How does a small protein grip a surface that is both greasy and acidic? That is the problem at this site on a response regulator from Alphaproteobacteria, where exposed hydrophobic side chains sit among carboxylates that are costly to take out of water.

The target sequence: MVFGKKKRRIVRVLIVEDEPLVAFDAEHYLTEEGFTVVATTDSVGEAIGHIIAAEKPDIVLVDLGLRDGNGADVAHAACAENIPVLIVSGRDPGEIQAIGLGCLTKPYKQRDLLAAIDICEALGEGKMPKRLPPGLRLFQSAAQ

The starting design, a 63-residue minibinder: SRRRRIMRSLREFFDRLSPEQKRRMGAELRKYLAGDPEAEEALREIFREFGDEELFEEFLERA

Predicted complex (target, then binder):
């Protein structure tokens, strides 16, 4: 019997980002770490399509500042489906746009993205993280 | 739009790369995203080697 490999409940990731190289870097890294990136898109409509589909993502990573739409709409749709949301943004969204579990501020290190996703999984299991990676802030609204 | 077309084209380009080619691309991409002053030319060379330098030039000209 082999131990030591992490088994995750969050496996299926939806990436909503309109900077192509940022999006593909995140997709590549998460794929190498064993996640399934179900889509990488800059379209609010496409993102919402994945959120309401029969086979849903386990987490949504969304930049609120999408050029062709409002990333908040994606975040709200995911929350309505009880799908964890991590905001990934160049600036803290403040209290008005603090939608989902928390925000990871760009630029971030790949290991901090991985840690943020693991923290989102832990929160969904009722576990409190011991430490947060740099750039991650958890929202008070996440207790709701 | 032009940005959405570029994003779609980059996704198609990335998806056709072998695992080794993805690792090479990823290594230079991470340097580029971190602001390494040499990384733009290194990425251009990788896009050229993999047969789509024009796509990289279009990406650089995006607005």
């Amino acid at each position: 019997m082999v131990f030591g490999k992490k088994k995750r409940r969050i496996v299926r990731v939806l990436i909503v980002e309109d900077e192509p190289l940022v999006a593909f870097d995140a997709e590549h890294y998460l794929t190498e770490e064993g996640f399934t990136v179900v889509a990488t898109t800059d379209s609010v409509g496409e993102a919402i399509g994945h959120i309401i589909a029969a086979e849903k993502p386990d987490i949504v990573l969304v930049d609120l500042g999408l050029r062709d739409g409002n990333g908040a709409d994606v975040a709200h749709a995911a929350c309505a489906e009880n799908i964890p949301v991590l905001i990934v943004s160049g600036r803290d969204p403040g209290e008005i746009q603090a939608i989902g579990l928390g925000c990871l501020t760009k630029p971030y290190k790949q290991r901090d993205l991985l840690a943020a996703i693991d923290i989102c999984e832990a929160l969904g299991e009722g576990k409190m993280p011991k430490r947060l990676p740099p750039g991650l802030r958890l929202f008070q609204s996440a207790a709701q | 739009s032009r940005r959405r077309r570029i994003m779609r084209s980059l996704r198609e380009f990335f998806d056709r790369l072998s695992p080794e080619q993805k690792r090479r691309m990823g290594a230079e991409l991470r340097k580029y995203l971190a602001g390494d002053p040499e990384a733009e030319e290194a990425l251009r060379e990788i896009f050229r080697e993999f047969g789509d330098e024009e796509l990289f030039e279009e990406f650089l000209e995006r607005a």

The binder's first, second and fourth helices meet a target helix carrying P20, L21 and F24, with acidic residues such as E19, D25, E27 and D42 nearby. Each round makes one mutation in the template, meaning the best binder so far. All structures and outcomes here are a computational model's reading of the interface, and none is a laboratory measurement.

Round 1. Does L29Y, in the binder's second helix, reduce its hold on the target?

Prediction: No, the hold is about the same, and the template stays. Leucine rests against the target's L21 and D25, while tyrosine touches L21 and V22 and hydrogen-bonds to E19. Binder R11 gains a salt bridge to target E27, but binder L10, R30 and Y32 each lose some packing, so the gains and losses may cancel.

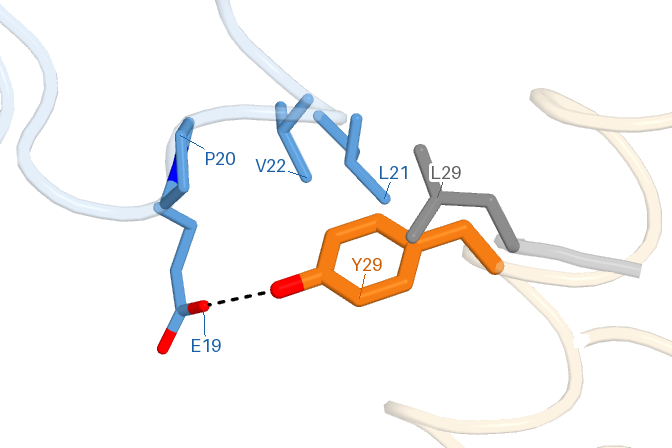
L29Y near target E19, P20, L21 and V22, with the old binder laid onto the new pose, the old side chain gray, the new one orange and target residues blue. Only one of the repeated predictions is pictured each time, with dashes for its possible hydrogen bonds; the discussion ignores those that don't recur across predictions.

Round 2. Does A63R, at the binder's C-terminus, tighten or loosen the complex?

Prediction: Neither; the modelled complex is about as tight, and A63 stays. Alanine only grazes the target's R67, and arginine finds no lasting partner.

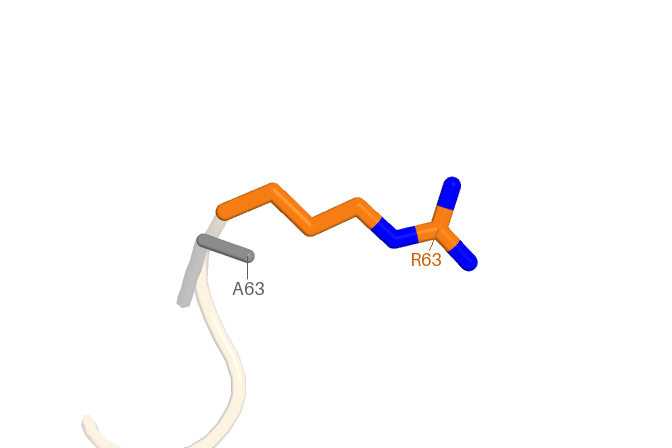
A63R, with no target residue close enough to draw.

Round 3. What would you expect F14N, in the first helix, to do to binding strength?

Prediction: Probably weaken it, so F14 stays. The phenylalanine has no steady target contact in this template, and the variant cannot be placed reliably, so contacts do not explain the loss. A small polar side chain may support the binder's fold less well.

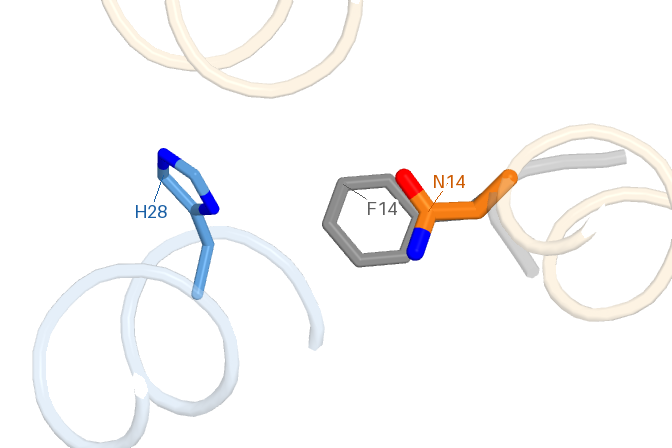
F14N near target H28, with the variant laid onto the earlier pose.

Round 4. What does G26T, in the second helix, do to affinity?

Prediction: It raises the computed affinity, and this variant becomes the template. Glycine and threonine both merely brush the target's H28. Elsewhere, binder R3 and R4 gain salt bridges to target D42 and E46, respectively, while other contacts go, including that of binder F59 with target P20. Any benefit seems indirect.

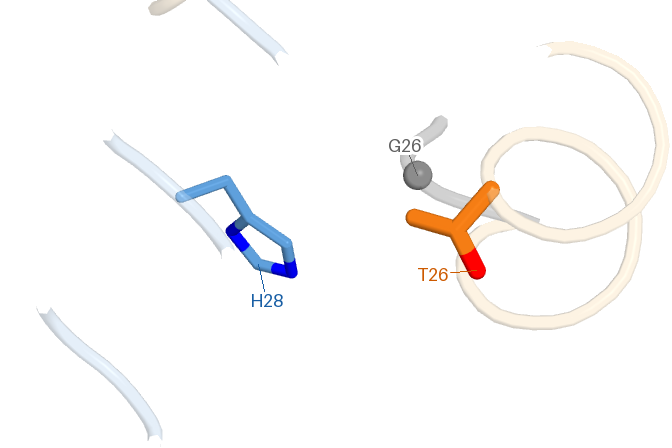
G26T beside target H28.

Round 5. With T26 in place, does L29Y reduce the binder's hold?

Prediction: Yes, the modelled hold is reduced, and L29 is kept. Here leucine lies against the target's L21, F24 and D25, whereas the tyrosine variant has no dependable pose. Since the same mutation is neutral in round 1, room for the larger ring may depend on how the rest of the binder sits.

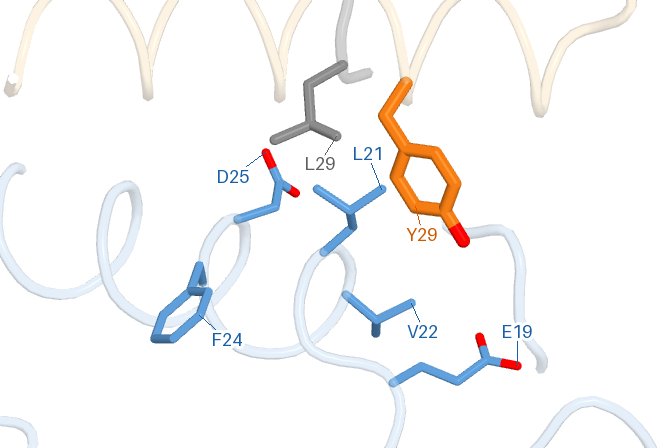
L29Y among target E19, L21, V22, F24 and D25.

Round 6. In the model, does L10E in the first helix tighten or loosen the complex?

Prediction: It loosens the complex greatly and is dropped. Leucine nestles among the target's P20, L21 and F24, and with glutamate no convincing arrangement emerges. The likely cost is burying a charge against nonpolar groups, on a target that is already acidic.

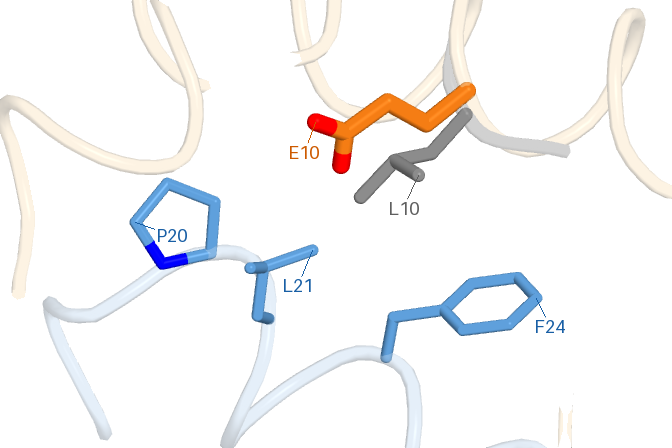
L10E near target P20, L21 and F24, with the variant laid onto the earlier pose.

Round 7. What, if anything, should A34G in the second helix do to binding strength?

Prediction: Probably nothing, and the template is unchanged. Either residue only skims the target's P107, so the alanine methyl group appears to add little.

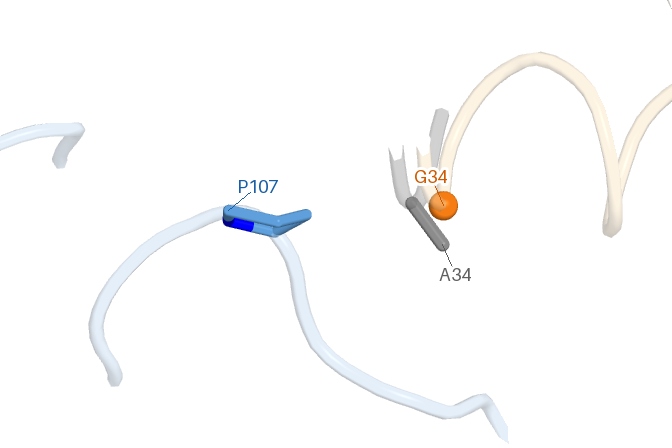
A34G beside target P107.

Round 8. What does M7V, in the first helix, do to affinity?

Prediction: It lowers the expected affinity, so M7 remains. Methionine stretches across the target's P20, A23 and F24, while the valine variant's placement is uncertain. Valine is shorter and branches close to the backbone, so it plausibly cannot cover the same surface.

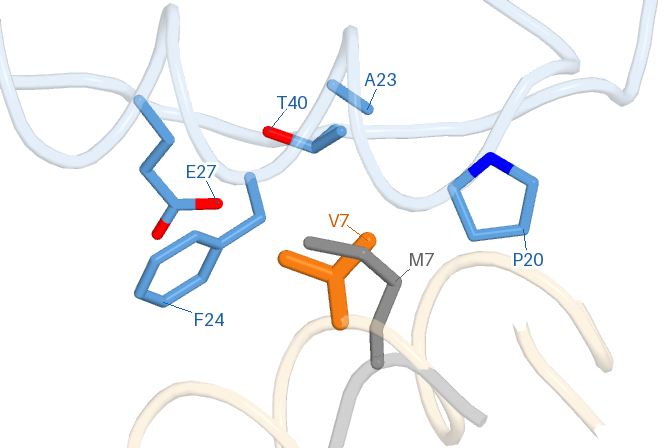
M7V with target P20, A23, F24, E27 and T40.

Round 9. Does K31R, in the second helix, weaken the binder's grip?

Prediction: No, the modelled grip is essentially unaffected, and K31 stays. The swap preserves the positive charge, and neither side chain engages the target consistently.

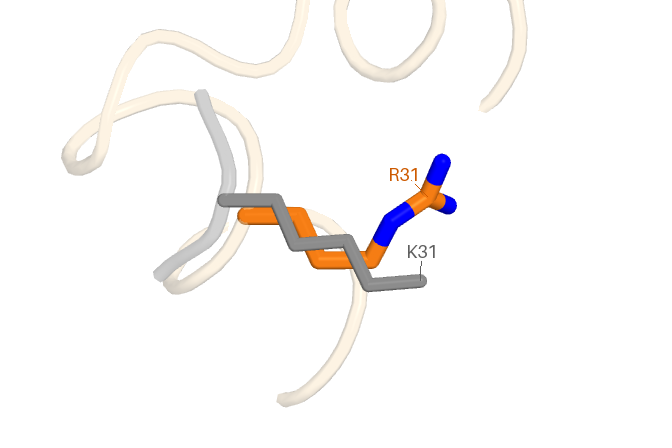
K31R, with no target residue near enough to show.

Round 10. Does F14E tighten or loosen the modelled complex?

Prediction: It loosens the complex and is set aside. In this template, binder F14 leans on the target's F24 and H28; the glutamate variant cannot be positioned with confidence. Both asparagine and glutamate fare worse here, suggesting that a large nonpolar group helps, whether by touching the target or by bracing the binder.

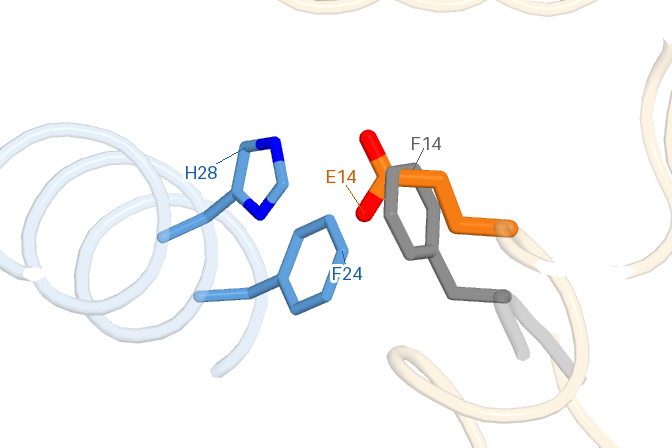
F14E beside target F24 and H28.

Round 11. How would you expect F59L, in the fourth helix, to affect binding?

Prediction: It probably strengthens binding, by a large margin, and the variant becomes the template. Phenylalanine reaches only the target's L21, whereas leucine fits against both P20 and L21. The smaller, branched side chain may follow this surface more closely than a flat ring can.

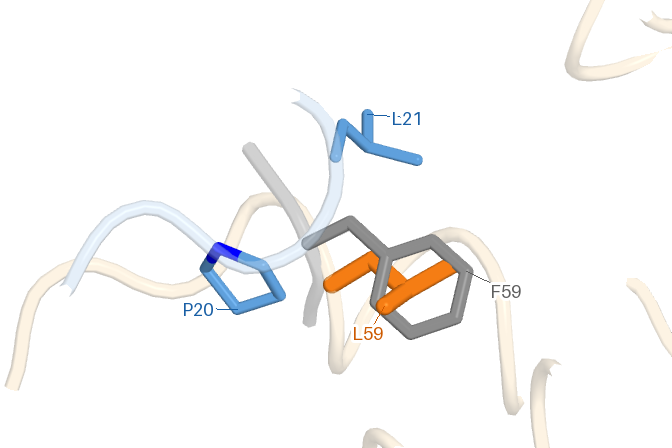
F59L beside target P20 and L21.

Round 12. What does T26G, which restores the starting glycine, do to affinity?

Prediction: It raises the computed affinity and is carried forward. Threonine grazes the target's H28, and glycine has no persistent contact. Binder R3 moves its hydrogen bond from the backbone of target D18 to that of E17 and leaves the like-charged R67, while binder R30 loses a hydrogen bond to target Q110. The opposite swap helps in round 4, and local contacts do not explain the reversal. The preference may depend on the residue at binder position 59.

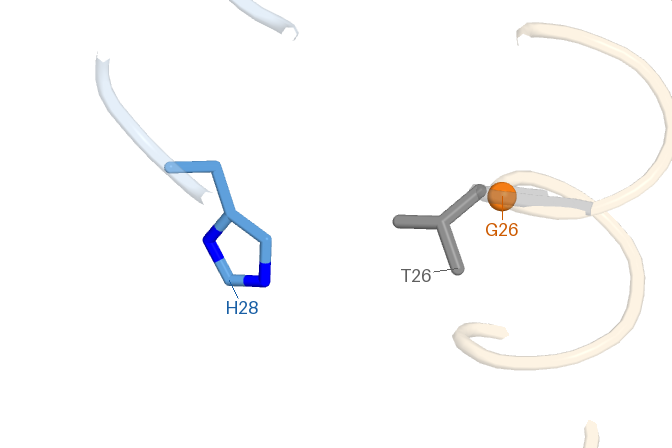
T26G beside target H28.

Round 13. Does R30M, in the second helix, reduce the hold on the target?

Prediction: Yes, the modelled hold is sharply reduced, and R30 is retained. Arginine lies against the target's Q110, which methionine hardly reaches. That is a small change for so large a loss, so giving up a positive charge near an acidic target may also matter.

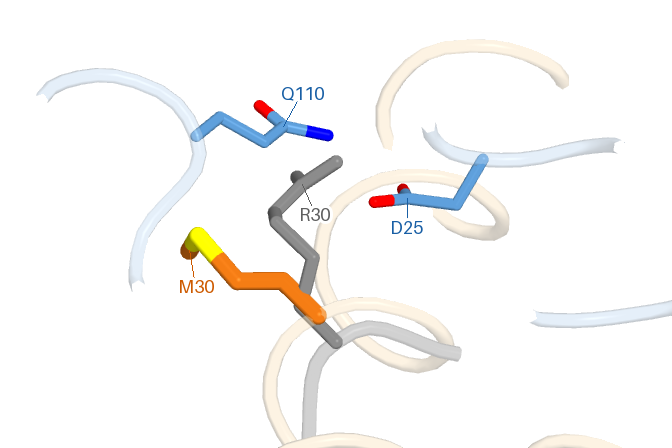
R30M with target D25 and Q110.

Round 14. In the model, does L10V tighten or loosen the complex?

Prediction: It loosens the complex greatly, so L10 stays. Leucine contacts the target's F24 in this template. Valine touches both P20 and F24, but the binder shifts: its M7 loses target A23, and its R3 leaves target E17 and D42 for the positively charged R67. A shorter side chain may pull the neighbors out of position, so being hydrophobic seems not to be enough.

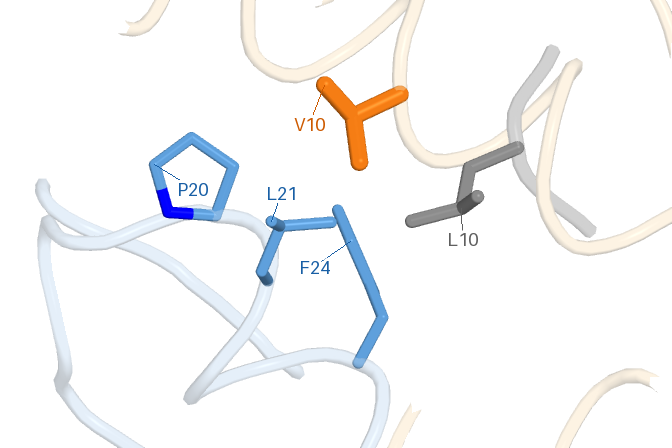
L10V with target P20, L21 and F24.

Round 15. What would you expect M7L to do to binding strength?

Prediction: Probably weaken it, and the template keeps M7. Methionine covers the target's P20, A23 and F24, while leucine meets F24 and T40. Binder R3 again trades target E17 and D42 for a place near R67, although it gains contact with D18 and a salt bridge to D68. Together with M7V, this suggests that a flexible, unbranched chain fits best.

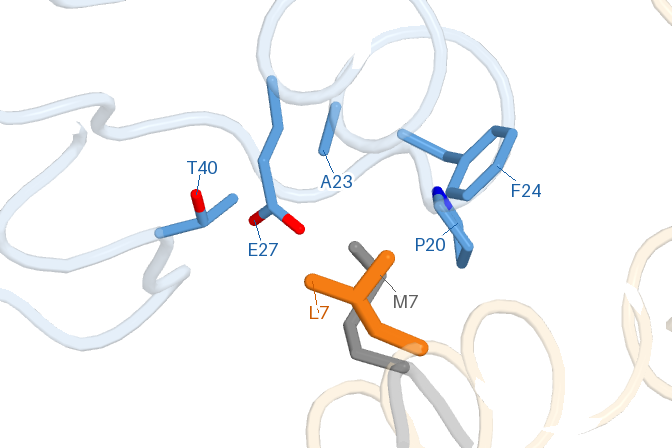
M7L with target P20, A23, F24, E27 and T40.

Round 16. What does R11L, in the first helix, do to affinity?

Prediction: It lowers the computed affinity steeply and is not kept. Arginine lies along the target's F24 and forms a salt bridge with E27, whereas leucine touches only T40. Binder R3 also drifts toward target R67. Arginine seems suited to this boundary, offering a hydrocarbon stem to the ring and a charged tip to the acid.

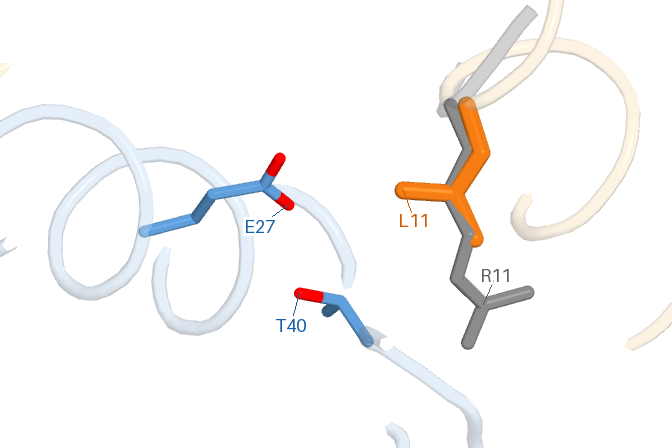
R11L near target E27 and T40, with the old binder laid onto the new pose.

The best design of the series is the template from round 12: SRRRRIMRSLREFFDRLSPEQKRRMGAELRKYLAGDPEAEEALREIFREFGDEELFEELLERA

Because binder position 26 returns to glycine, it differs from the start only by F59L. It is predicted to bind far better than the starting design, and its interface is modelled with confidence.

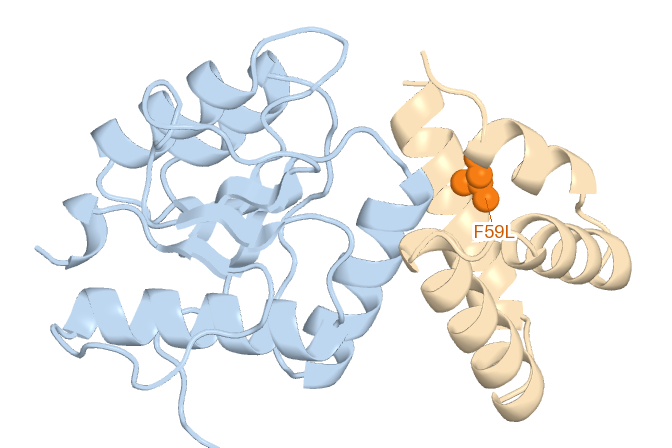
The whole final complex, with the target pale blue, the binder pale orange and the side chain changed by F59L as orange spheres.

So what does this target want? The predictions favor closely fitted nonpolar side chains over its P20, L21 and F24. On the binder, that means flexible methionine at 7, leucine at 10, 29 and 59, and phenylalanine at 14. Binder Y32 and L33 also cover target L21, though no round tests them. Around that patch the predictions favor arginine, with binder R11 spanning target F24 and E27, and binder R30 against target Q110. Binder R3 and R4, also untested, reach the target's E17 backbone and E46 side chain.

The changes to avoid, by these predictions, are glutamate or asparagine in place of the nonpolar residues tested, branching at binder position 7, a shorter side chain at 10, and nonpolar replacements for R11 or R30. Aromatic bulk brings no gain at 29 and is disfavored at 59. Positions 31, 34 and 63 tolerate the swaps tried, and the choice at 26 appears to depend on the rest of the binder.